User: What is the target?

Reply: It is a HEPN domain-containing protein from the Patescibacteria group, possibly just one domain of it. The site is mostly helical, with some loop residues.

User: Here are the sequences.

Target: MNKDEAVMVWINGAKRDKKMAEDSFVMKHYDWSLFFWQLVLEKVLKAVLLLREKEIIWTHNLTLLAKRAEITLTEDEMKELNEISTFNIEARYENIKSEFYLKANKKFASSWVIICNKFYKKFIMEIEK

Starting nanobody: QVQLQESGGGLVQAGGSLRLSCAASGNISGILFMGWYRQAPGKEREFVASIDFLGFTNYADSVKGRFTISRDNAKNTVYLQMNSLKPEDTAVYYCAVVVSFSVVNPDATLYWGQGTQVTVSS

Folding the sequences together gives this model.
């Protein structure tokens, strides 16, 4: 598989997870919507790493991935990515899943979906010339 | 292709109960969410209840405490127990399912049933 094909594998996976995030939101499963949004951004960042011929780091830490991909981040953007990074962990761990389920109401999720879309557009631009 | 079969609708007096069922069949490798929406004449389709594969639920405020959603993962079936029914619950109730794998159409993850009529008379 050549580099361009491998990049597209990650991007297509991100697009599928984006549909899942959107459909989760429709079904009012806001915790799962945010879980899938974390995966969207993770996969787009891994595509950027491949495009720039960097080694893929196997982590859910979006700030680390963005820094490894040499993407410029403001202090506020780093705080936002750190919070979004937790959505994968909080949605999966049984001992904190119930707390995240309650925290991720419509208002909370709606505000973070806007921020996730902002990052999606920012990171996709790094791939689209 | 996923097919949805709804049942259990009908006519009931206010204060009564109904139980809706929706069975999903076809090429199903995983069902993430199952739920119900409803649409009254002249109104927009509105959310009623949903349940994920782990049993976590969400309800519209208008039905909390009166409606209970459950699912049987072995039968790929979702149920809606509707108690203390009111005339404002009158609507067509639509089953909705989100699948984790879309083998036939990767763009289609959300599926809708044909709907079942619930009518609550005063």
């Amino acid at each position: 598989m050549n580099k361009d094909e491998a990049v597209m594998v990650w991007i297509n996976g991100a697009k599928r997870d984006k549909k899942m995030a959107e459909d989760s939101f429709v079904m009012k499963h806001y915790d799962w919507s945010l879980f899938f949004w974390q995966l969207v951004l993770e996969k787009v960042l891994k595509a950027v790493l491949l495009l720039r011929e960097k080694e893929i780091i196997w982590t859910h830490n979006l700030t680390l991935l963005a820094k490894r991909a040499e993407i410029t981040l403001t202090e506020d953007e780093m705080k936002e990515l750190n919070e979004i990074s937790t959505f994968n962990i909080e949605a999966r761990y049984e001992n904190i899943k119930s707390e995240f389920y309650l925290k991720a109401n419509k208002k909370f999720a709606s505000s973070w979906v806007i921020i996730c879309n902002k990052f999606y557009k920012k990171f996709i631009m790094e791939i689209e010339k | 292709q996923v097919q949805l079969q709804e049942s259990g609708g009908g006519l009931v007096q206010a204060g009564g109960s109904l139980r809706l069922s929706c069975a999903a069949s076809g090429n199903i490798s995983g069902i993430l969410f199952m739920g119900w929406y409803r649409q009254a004449p002249g109104k927009e389709r509105e959310f009623v209840a949903s349940i994920d594969f782990l049993g976590f639920t969400n309800y519209a405020d208008s039905v909390k405490g009166r409606f209970t959603i459950s699912r049987d993962n072995a039968k790929n079936t979702v149920y809606l127990q509707m108690n203390s029914l009111k005339p404002e619950d009158t609507a067509v109730y639509y089953c909705a399912v989100v699948v984790s794998f879309s083998v036939v159409n990767p763009d289609a993850t959300l599926y809708w049933g044909q709907g079942t009529q619930v009518t609550v008379s005063s």

How should I read the results?

Reply: Every structure and effect on binding is computed, reflecting how a structure prediction model judges the interface, and none is measured. Numbering runs sequentially along each chain, with no antibody scheme. Mutations are always in the binder, and each step builds on, and is compared with, the running best.

User: The first step is S102D with L110R, in CDR3. S102 has no stable contact, and L110 rests against target D23. What happens?

Reply: The pair underperforms by a wide margin in silico. No reliable pose emerges, so the contacts offer no explanation.

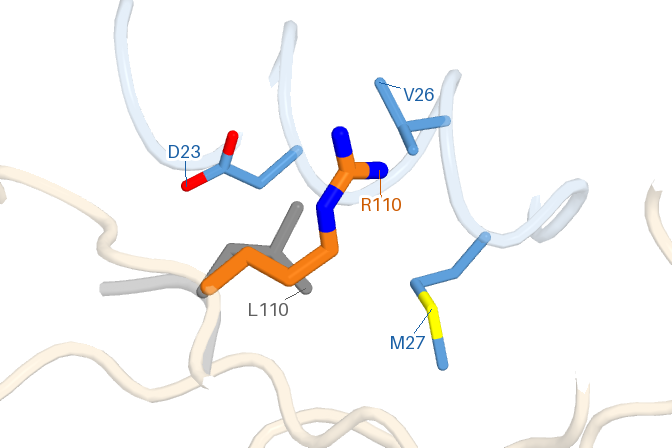
L110R near target D23, V26 and M27, with the old side chain gray, the new one orange and target residues blue. Each close-up shows one of several predicted models, with close polar atoms joined by dashes; the text follows the consensus of the predictions, so the two can differ.

User: What about L32N, D52T and N58V? L32 touches target M20 and F36, D52 hydrogen-bonds to target W32, and N58 to target K28 and H29.

Reply: They badly underperform in silico. The binder cannot be placed with confidence, and no single mutation can be blamed.

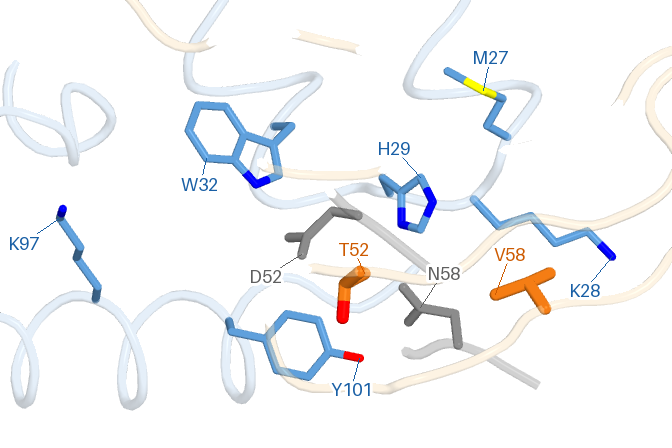
D52T and N58V near target K28, H29, W32 and K97.

User: And S102W with P106Y? S102 holds no contact, and P106 grazes target R16.

Reply: The variant underperforms heavily in silico. It docks differently, and neither aromatic ring finds a lasting partner.

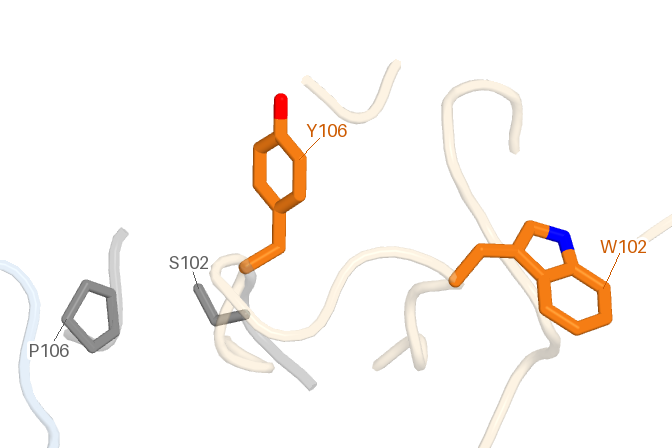
P106Y and S102W, with no target residue close enough to draw.

User: Next come F33Y, N58V and F101R. F33 lies against target S24, M27, H29 and W32, N58 bonds to target K28 and H29, and F101 brushes target R16.

Reply: This set underperforms in silico. The pose shifts: Y33 meets target W32 and F36, V58 touches target H29, and R101 has no stable partner. The added hydroxyl may fit poorly at 33, but it is not tested alone.

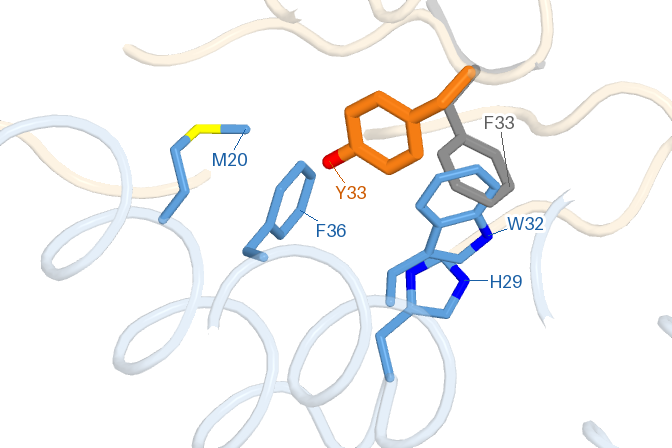
F33Y near target M20, H29, W32 and F36.

User: How about F33L, S100L and P106K? F33 has that same patch, while S100 and P106 skim target M20 and R16.

Reply: In silico they underperform severely, leaving no credible pose from which to separate their effects.

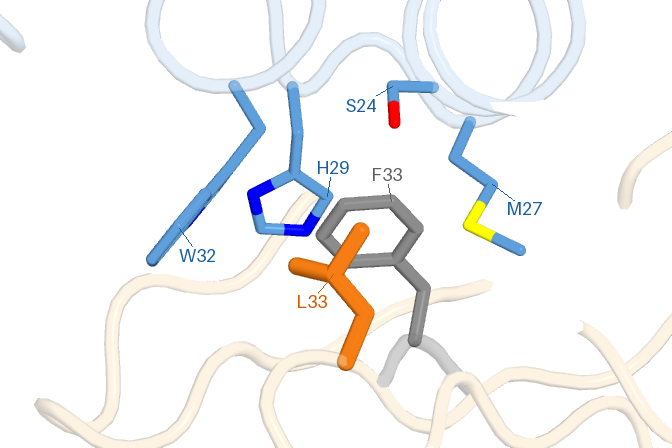
F33L near target S24, M27, H29 and W32.

User: What does L32V do alone, where CDR1 meets target M20 and F36?

Reply: It underperforms sharply in silico, with no dependable pose. Valine is shorter and branches nearer the backbone, so it may not reach those hydrophobic partners.

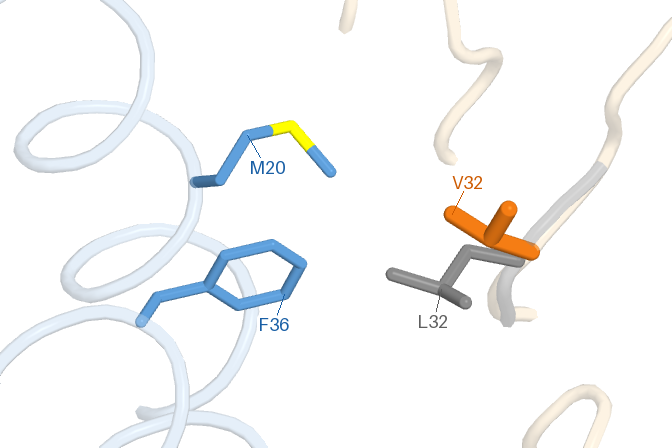
L32V near target M20 and F36.

User: And S100R with P106V, replacing light contacts with target M20 and R16?

Reply: The pair greatly underperforms in silico. The binder docks differently, with R100 salt-bridged to target E90 and V106 against target K43 and W58. These new contacts apparently cannot make up for the original arrangement.

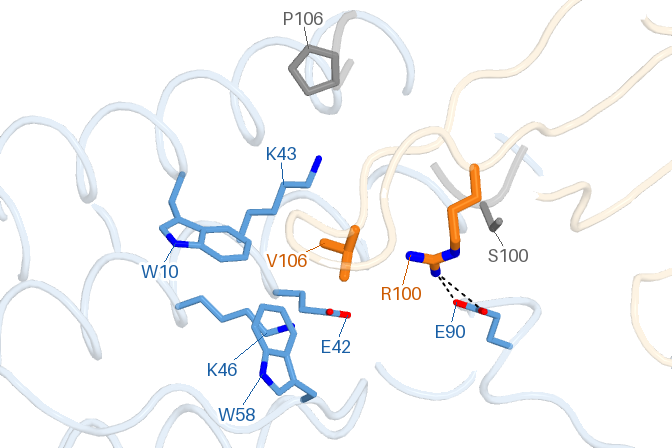
P106V and S100R near target K43, W58 and E90.

User: What about D52E? This CDR2 aspartate hydrogen-bonds to target W32, close to the like-charged target D31.

Reply: It underperforms drastically in silico, and no trustworthy pose remains. The charge is unchanged, so the extra length probably misplaces the carboxylate.

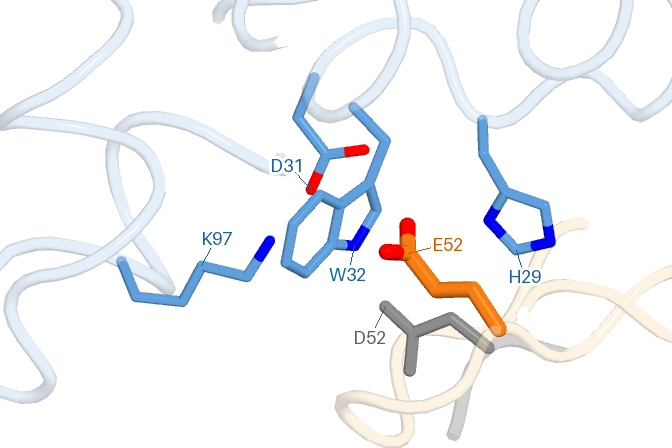
D52E near target H29, D31, W32 and K97.

User: Now N58V alone. The asparagine touches target K28 and hydrogen-bonds to its backbone and to target H29.

Reply: This one outperforms in silico and becomes the running best. V58 gives up both bonds but still leans on target K28. Binder S50 stops packing against target H29, and binder D52 is no longer close to target D31. Nonpolar packing and eased repulsion may outweigh the lost bonds.

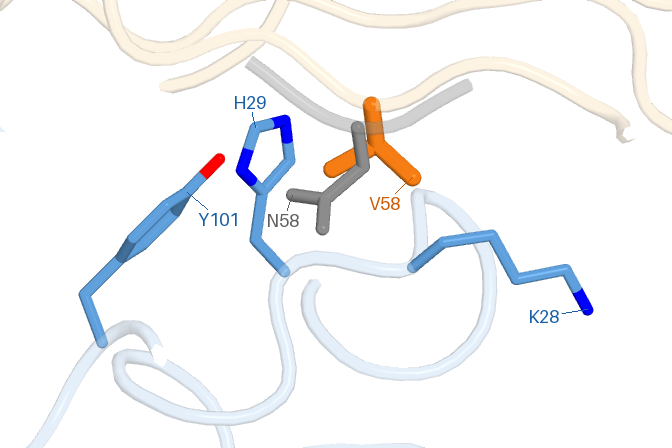
N58V near target K28, H29 and Y101.

User: Then L32H, F53Y and S100P? At this point L32 touches target F36, F53 touches target W32, and S100 grazes target M20.

Reply: Together they outperform in silico, and all three carry forward. H32 reaches target M20, W32 and F36, while Y53 and P100 keep their predecessors' contacts. Binder F101 gains target K19. The histidine ring may suit its aromatic neighbors and proline may stiffen CDR3, though neither is isolated.

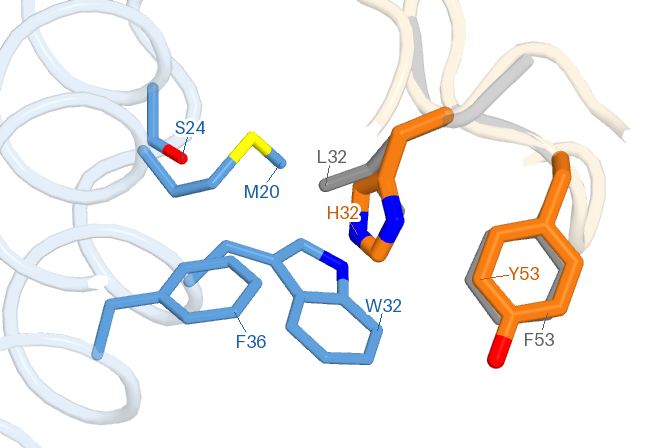
L32H and F53Y near target M20, S24, W32 and F36.

User: What of F33V with Y53F? F33 covers target S24, M27, H29 and W32, and Y53 sits against target W32.

Reply: The pair outperforms in silico, giving a new running best. V33 keeps only target M27 and H29, and F53 stays on target W32. Binder Y37 and F47 gain target M27 as binder V98 loses it, and binder D52 forms a salt bridge with target K97. A smaller residue at 33 may let its neighbors settle closer, though the two mutations share the result.

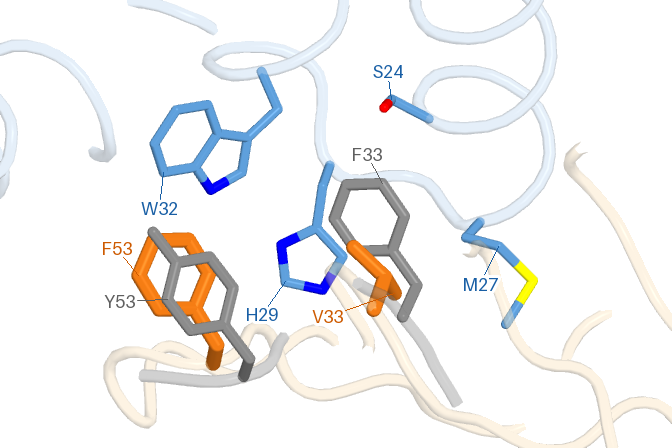
F33V and Y53F near target S24, M27, H29 and W32.

User: And V33F with F101R? V33 touches target M27 and H29, and F101 lies along target R16 and K19.

Reply: In silico, that underperforms. F33 regains its wider patch, but binder H32 loses all three partners as binder I31 takes over target W32 and F36. R101 keeps only target R16. Crowding in CDR1 or repulsion between positive charges could be responsible.

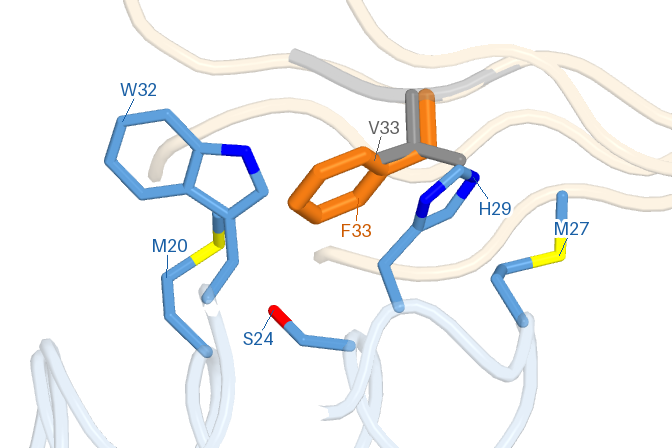
V33F near target M20, S24, M27, H29 and W32.

User: What does F101L do alone, against target R16 and K19?

Reply: It performs about evenly in silico, so the running best keeps F101. Leucine touches both residues too, suggesting that their long carbon chains need no aromatic partner.

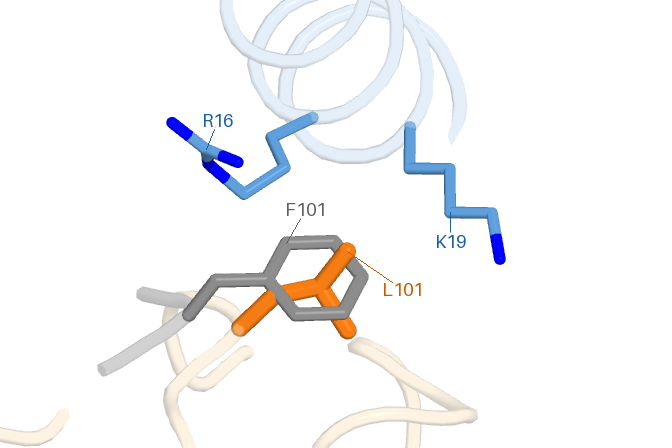
F101L near target R16 and K19.

User: And L110R alone? L110 rests on target D23 and hydrogen-bonds to it through the backbone.

Reply: It underperforms dramatically in silico, without a reliable pose. Despite the nearby acid, a long, charged side chain may not fit where leucine packs. That could also explain the first step.

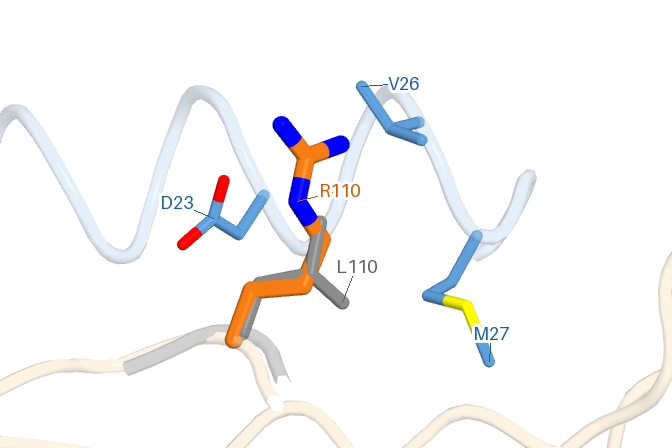
L110R near target D23, V26 and M27.

User: How about F56L with V58T? F56 contacts target K97, S98 and Y101, and V58 contacts target K28 and H29.

Reply: The combination underperforms in silico. L56 retains only target Y101. T58 touches target K28 and bonds to its backbone, but leaves target H29. Binder Y37 and F47 lose target M27, and binder D52 stops packing on target W32. One new bond seems poor compensation for so much packing.

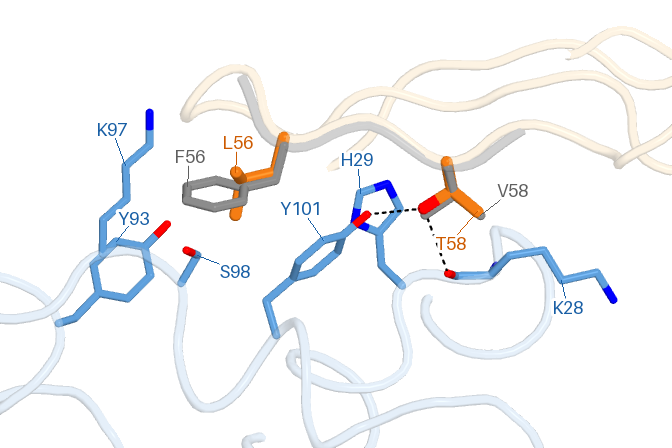
F56L and V58T near target K28, H29, K97, S98 and Y101.

User: What about G35V, T57N and V99L? G35 and V99 just reach target M27 and M20, and T57 has a backbone hydrogen bond with target Y101.

Reply: The trio underperforms by a long way in silico, with no convincing pose. Added bulk may crowd the methionines, but the cause is unresolved.

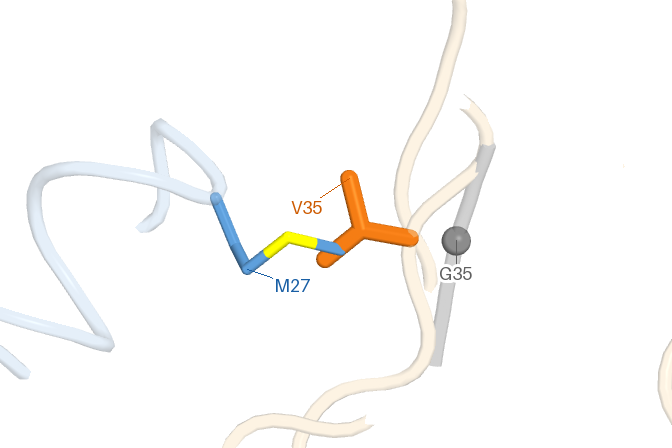
G35V near target M27.

User: And H32L, P100F and T109M? H32 touches target M20, W32 and F36. P100 and T109 both touch target M20, and T109 hydrogen-bonds to target D23.

Reply: These strongly underperform in silico, and the binder cannot be placed reliably. Methionine cannot make threonine's hydroxyl bond, and larger side chains may clash near target M20, but neither idea is tested separately.

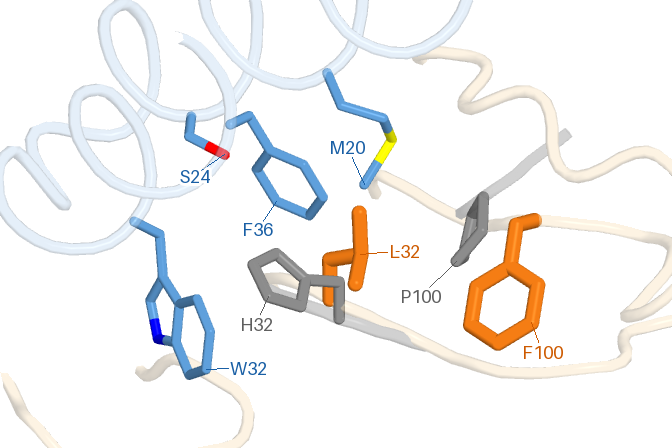
H32L and P100F near target M20, S24, W32 and F36.

User: Which design is best overall?

Reply: The one carrying L32H, F33V, N58V and S100P, with position 53 back to phenylalanine. It far outperforms the start in silico, and its predicted interface is confident.

Final nanobody: QVQLQESGGGLVQAGGSLRLSCAASGNISGIHVMGWYRQAPGKEREFVASIDFLGFTVYADSVKGRFTISRDNAKNTVYLQMNSLKPEDTAVYYCAVVVPFSVVNPDATLYWGQGTQVTVSS

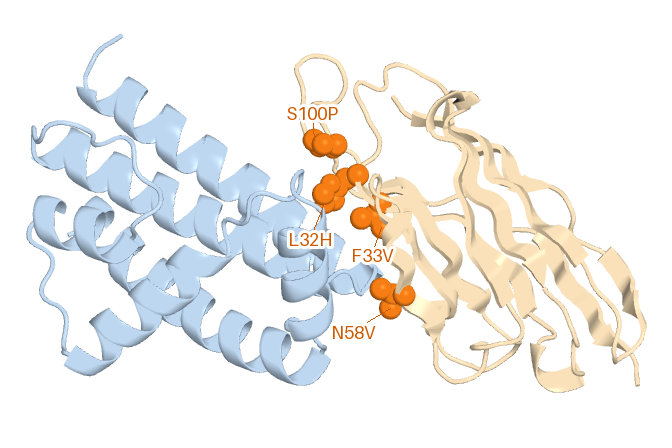
The final complex, with the target pale blue, the binder pale orange and side chains that differ from the start as orange spheres.

User: So what does this target want from a binder?

Reply: The predictions favor close packing around target M20, M27, H29 and W32. In CDR1, that means a side chain with reach at 32, such as histidine, beside a compact valine at 33. Framework Y37 and F47 help enclose target M27.

In CDR2, they favor aspartate at 52 for target W32 and K97, aromatic rings at 53 and 56, and valine at 58 against target K28 and H29, with binder S50 and T57 supplying hydrogen bonds. In CDR3, binder P100 and T109 meet target M20, binder T109 and L110 hold target D23, and position 101 accepts phenylalanine or leucine.

The clearest things to avoid are valine at 32, glutamate at 52 and arginine at 110. Arginine at 101, bulky residues at 100 and replacements for P106 also fare poorly in the predictions, but are seen only alongside other mutations.